User: The target is a HAD-IB family hydrolase from Gammaproteobacteria: MNEVAAFFDVDETIINFKSMFSFYEYWCKEKGLLTQYSEYTSRLKQDMQSGKRRELLNKDYYQQFTHVHLDALKKSGQEWFQQCLNKNIFISETISELRFHQKNGITPVFVSGSMLPVLQPIADHLGVKNIICAPLIINEEGVLTGKIGTPQTIGSGKKEALLSFCDENDIRAEDCYAYGDDISDIPMLEATGHPVCVGKNIRLMDYAALKGWRNI

The starting binder is a nanobody: QVQLVESGGGSVQAGGSLRLSCAASGKTSDLYRMGWFRQAPGKEREGVAALSWKNGKTYYADSVKGRFTVSLDNAKNTVYLQMNSLKPEDTALYYCAAGSNYSGGSRVDFNVDYWGQGTQVTVSA

Where does it sit?

Reply: With each chain numbered sequentially, not by an antibody scheme, CDR1 and CDR2 gather around the target's acidic helix end at Asp167, Glu168 and Asn169. CDR3 runs along the backbone of target Ile131 and covers the hydrophobic Ile132 and Phe165 nearby. All structures and binding effects here are computed estimates, not measurements.

User: Binder Arg33 forms a salt bridge with target Glu168. Is binding diminished in the Arg33Ser variant?

Reply: Yes, predicted binding is greatly diminished, and no reliable pose emerges. Serine is short and uncharged, so the lost salt bridge is probably an anchor.

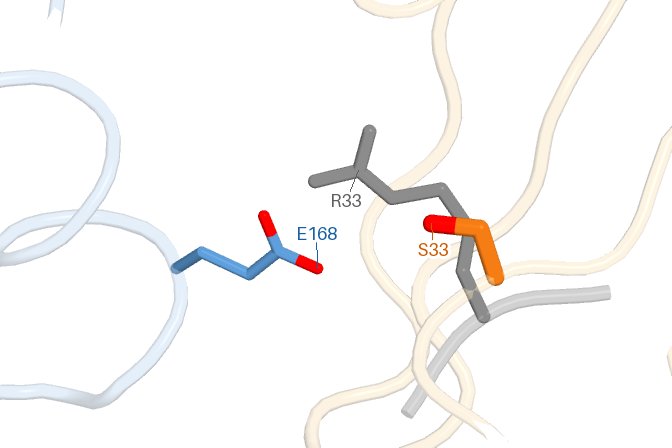
Arg33Ser beside target Glu168, with the old side chain gray, the new one orange and the target blue. Dashes in these pictures mark polar contacts in a single prediction; the description keeps to bonds found in a majority of the models.

User: Binder Tyr102 pairs backbones with target Ile131 and rests on Ile132 and Phe165, while binder Gly104 skims the same loop. Weaker or stronger: the binder with Tyr102Phe + Gly104Pro?

Reply: Much weaker in the prediction, with no convincing placement. Proline may distort CDR3, though this pair cannot separate the mutations.

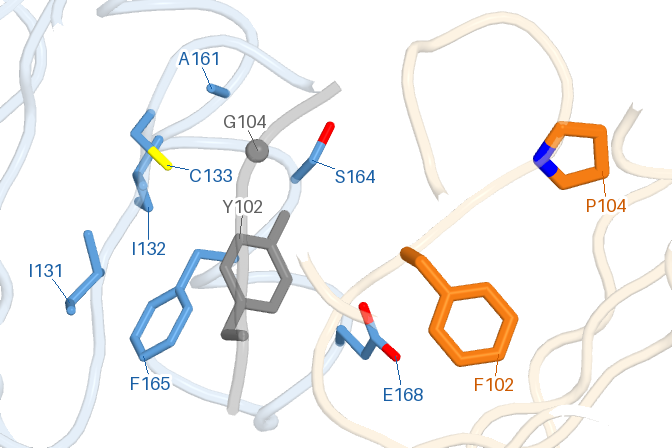
Tyr102Phe + Gly104Pro, overlaid on the earlier pose, near target Ile131, Ile132 and Phe165.

User: Binder Tyr59 grazes target Glu168, and binder Gly105 grazes target Pro135 and Pro151. Would the Tyr59Met + Gly105Ser variant lose grip?

Reply: No, its grip is predicted to tighten, and it becomes the parent sequence. Met59 leans on target Glu168, while Ser105 fits against both prolines and hydrogen-bonds to the Pro151 backbone. Binder Gly104 also gains a backbone bond to target Ile131. Serine may steady CDR3, but either mutation could contribute.

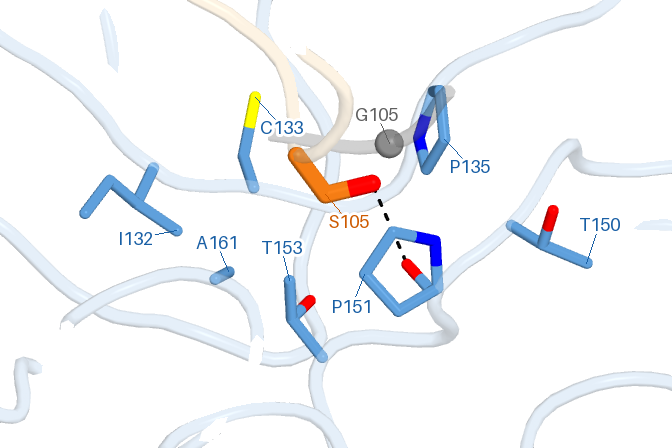
Gly105Ser among target Pro135, Thr150 and Pro151.

User: With Ser105 against those prolines, does Ser105Tyr help or hurt?

Reply: It hurts predicted binding. Tyrosine meets target Pro135 and Thr150 but gives up the Pro151 bond, and binder Gly104 loses its backbone pairing with target Cys133. The ring is probably too bulky here.

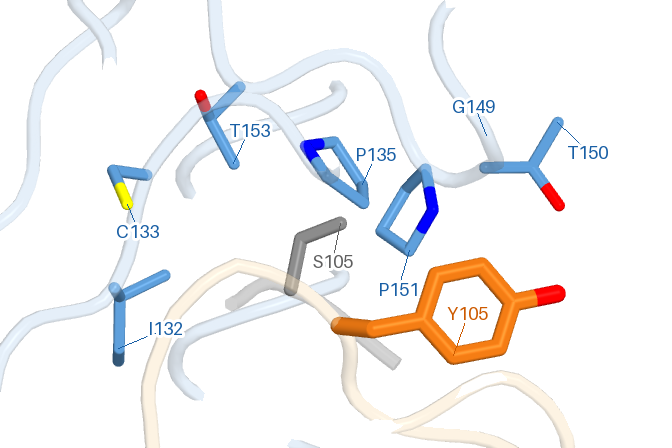
Ser105Tyr near target Pro135, Thr150 and Pro151.

User: Binder Ser52 touches target Glu168, and binder Tyr102 now contacts target Asn130, Ile131, Ile132 and Phe165. Is binding diminished with Ser52Thr + Tyr102Phe?

Reply: No, it is predicted to be enhanced, and both mutations are kept. In a shifted pose, Thr52 hydrogen-bonds to target Glu168, and Phe102 lies against target Ile132, Ser164 and Phe165. The bond or the more hydrophobic ring could explain the gain. This also casts suspicion on proline in the earlier Tyr102Phe pair, although the parent sequence differs.

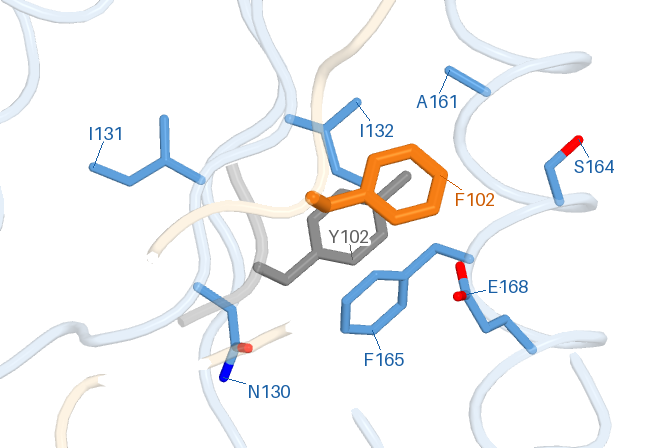
Tyr102Phe beside target Ile132, Ser164 and Phe165.

User: Given that ring's contacts with target Ile132, Ser164 and Phe165, is the binder weaker or stronger with Phe102Ala?

Reply: Weaker, as modelled. Alanine retains only the Phe165 contact, suggesting that this patch needs a larger hydrophobic group to cover it.

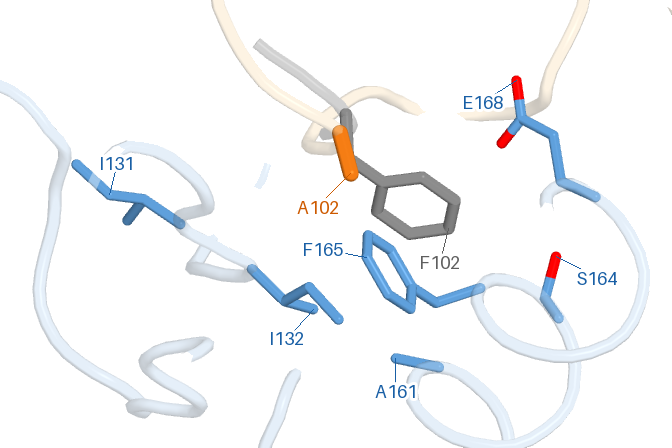
Phe102Ala with target Ile132, Ser164 and Phe165.

User: Binder Asn55 bonds to the backbone of target Glu168. Binder Arg107 bonds to that of target Ser164 and pairs with Asp167. Would Asn55Arg + Arg107Thr lose grip?

Reply: Yes, its computed grip loosens sharply. Arg55 reaches target Glu3 and Asn169, but Thr107 makes no lasting contact, and binder Thr52 loses its bond to target Glu168. The new salt bridge to Glu3 apparently cannot repay the losses at the helix.

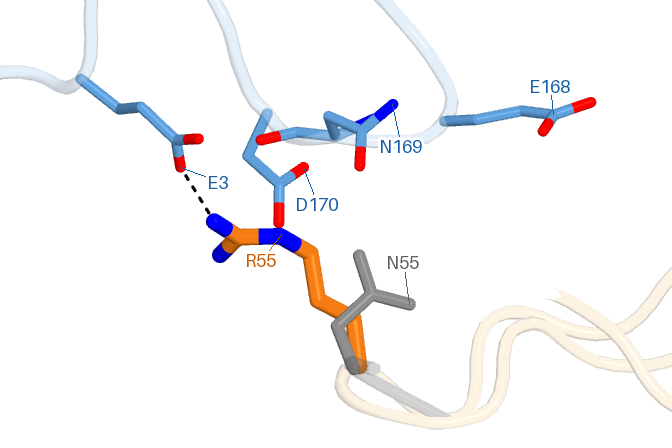
Asn55Arg near target Glu3, Glu168 and Asn169.

User: Binder Tyr32 hydrogen-bonds to target Glu168 and Asn169 and, like binder Phe102, touches target Phe165. Does Tyr32Arg + Phe102Tyr help or hurt?

Reply: It hurts badly in the prediction. The pose moves, Arg32 bonds to target Asn130 instead, and Tyr102 sits against target Ile132, Phe165 and Glu168. Losing Tyr32's bonds to the helix is a plausible cause, though the other mutation may share the blame.

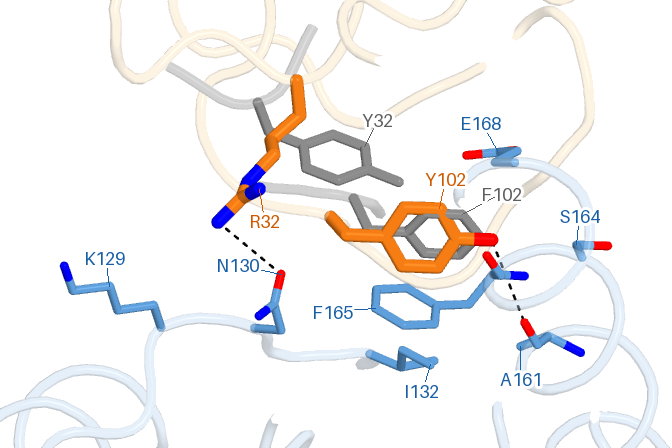
Tyr32Arg + Phe102Tyr around target Asn130, Ile132, Phe165 and Glu168.

User: Binder Thr52 bonds to target Glu168, and binder Ser103 to the backbone of target Cys133. Is binding diminished in the Thr52Arg + Ser103Trp variant?

Reply: Yes, it is expected to fall steeply. Arg52 still touches target Glu168 but bonds to Asn169, while Trp103 lies on target Pro135. Both original hydrogen bonds disappear, perhaps because these close polar contacts suit small side chains.

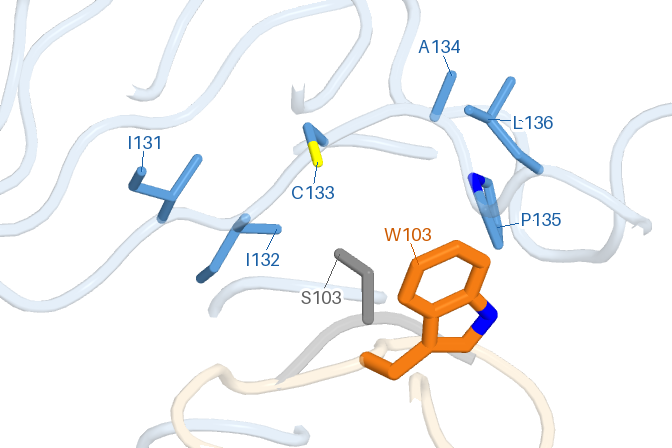
Ser103Trp beside target Cys133 and Pro135.

User: The parent sequence still has Thr52 on target Glu168 and Phe102 on the hydrophobic patch. Weaker or stronger with Thr52Tyr + Phe102Met?

Reply: Far weaker by prediction, with no dependable pose to inspect. Tyrosine may crowd the glutamate, or flexible methionine may replace the flat ring poorly.

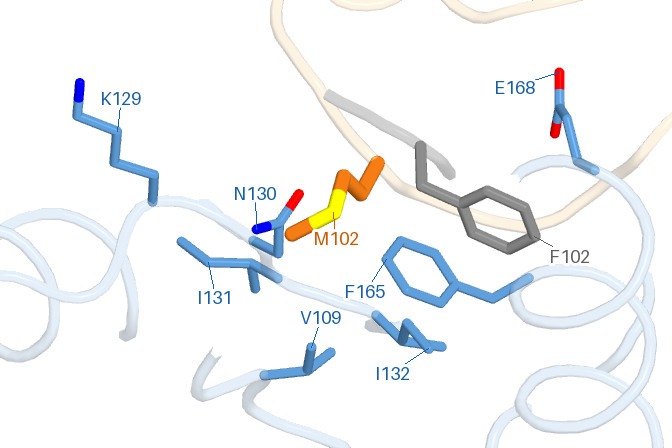
Phe102Met, overlaid on the earlier pose, near target Ile132 and Phe165.

User: Binder Tyr32 touches target Phe165 and bonds to Glu168 and Asn169. If the Tyr32Phe variant were made, would it lose grip?

Reply: Yes, its modelled grip loosens greatly. Phe32 only brushes those residues. Since the mutation removes just the hydroxyl, hydrogen bonding probably holds this ring in place.

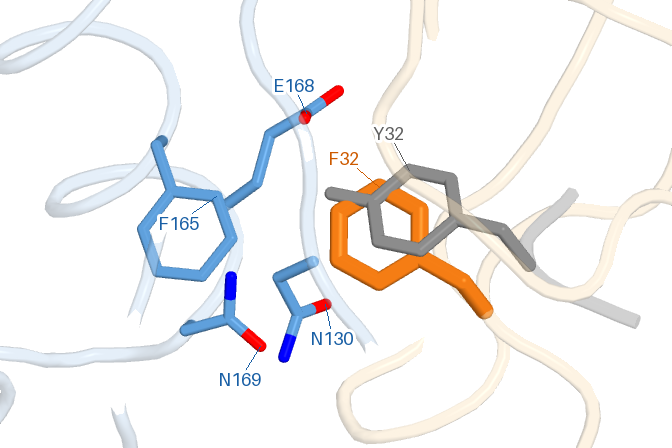
Tyr32Phe facing target Phe165, Glu168 and Asn169.

User: Binder Met59 rests against target Glu168. Does Met59Ser help or hurt?

Reply: It helps predicted binding and joins the parent sequence. Ser59 has no persistent target contact, so its own interactions don't explain this. The pose shifts, with binder Tyr32 settling against target Asn169 and binder Phe102 gaining a backbone bond to target Asn130, while some other packing is lost. A smaller side chain may permit that adjustment.

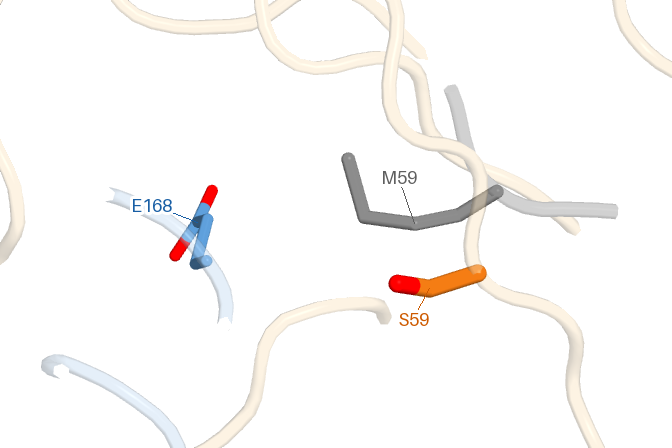
Met59Ser near target Glu168.

User: Binder Tyr32 holds target Glu168 and Asn169, and binder Asn101 now touches target Lys129. Is binding diminished with Tyr32Asp + Asn101Val?

Reply: Yes, severely in the prediction, leaving no trustworthy pose. Aspartate removes the ring and probably repels target Glu168. The valine's share is unclear.

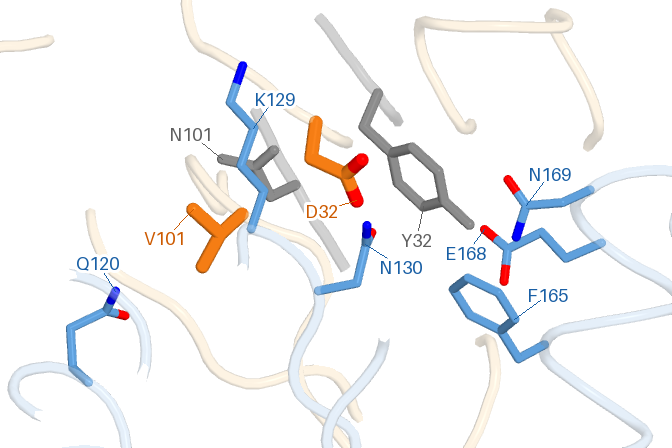
Tyr32Asp + Asn101Val near target Lys129, Glu168 and Asn169.

User: Binder Arg107 lies along target Asp167 and Glu168, forming a salt bridge with the former. Weaker or stronger: the binder with Arg107Ser?

Reply: Weaker, as computed. Serine hardly reaches target Glu168 and the salt bridge is gone, suggesting that length and positive charge suit this acidic edge.

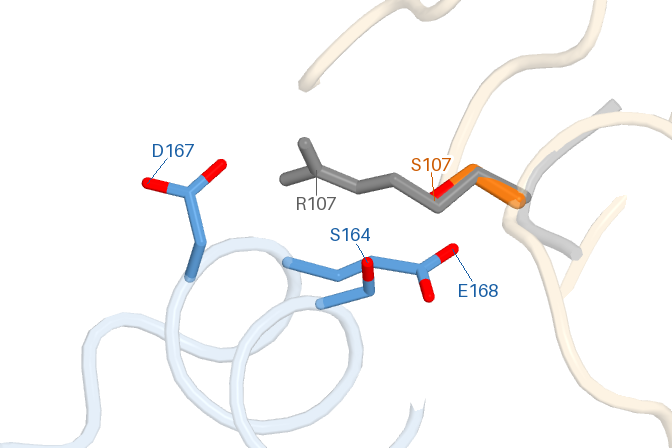
Arg107Ser beside target Ser164, Asp167 and Glu168.

User: Which design comes out best overall?

Reply: The one carrying Ser52Thr + Tyr59Ser + Tyr102Phe + Gly105Ser: QVQLVESGGGSVQAGGSLRLSCAASGKTSDLYRMGWFRQAPGKEREGVAALTWKNGKTSYADSVKGRFTVSLDNAKNTVYLQMNSLKPEDTALYYCAAGSNFSGSSRVDFNVDYWGQGTQVTVSA

It is predicted to bind far better than the starting nanobody, with a confidently modelled interface.

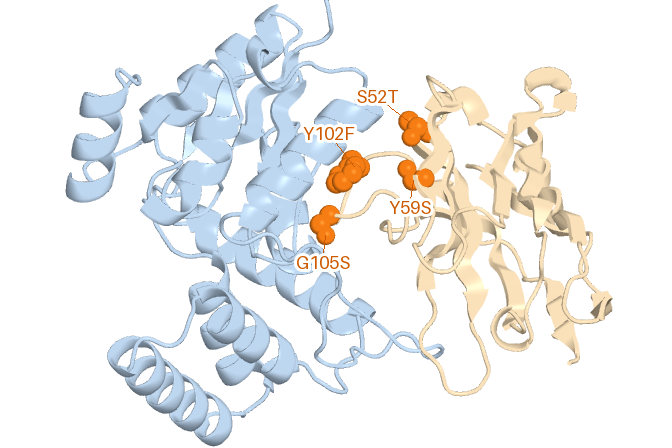
The whole final complex, with the target pale blue, the binder pale orange and side chains that differ from the start as orange spheres.

User: What does this target want from a binder?

Reply: The predictions favor hydrogen-bond donors and positive charge around the target's Asp167, Glu168 and Asn169. Single mutations point most strongly to binder Tyr32, with its hydroxyl, and Arg33, followed by Arg107. They also favor a large hydrophobic side chain, binder Phe102, over target Ile132 and Phe165.

Elsewhere on the binder, they favor small residues: Thr52 beside the target's glutamate, Ser59 standing clear, Gly104 pairing with the target backbone and Ser105 against the target's prolines. The support for Thr52 and Gly104 comes only from paired mutations.

They argue against removing the binder's Tyr32 hydroxyl, shortening either arginine or the Phe102 side chain, and adding bulk at 105. Less certainly, they disfavor bulk at binder positions 52 and 103, proline at 104, and a negative charge facing the acidic helix.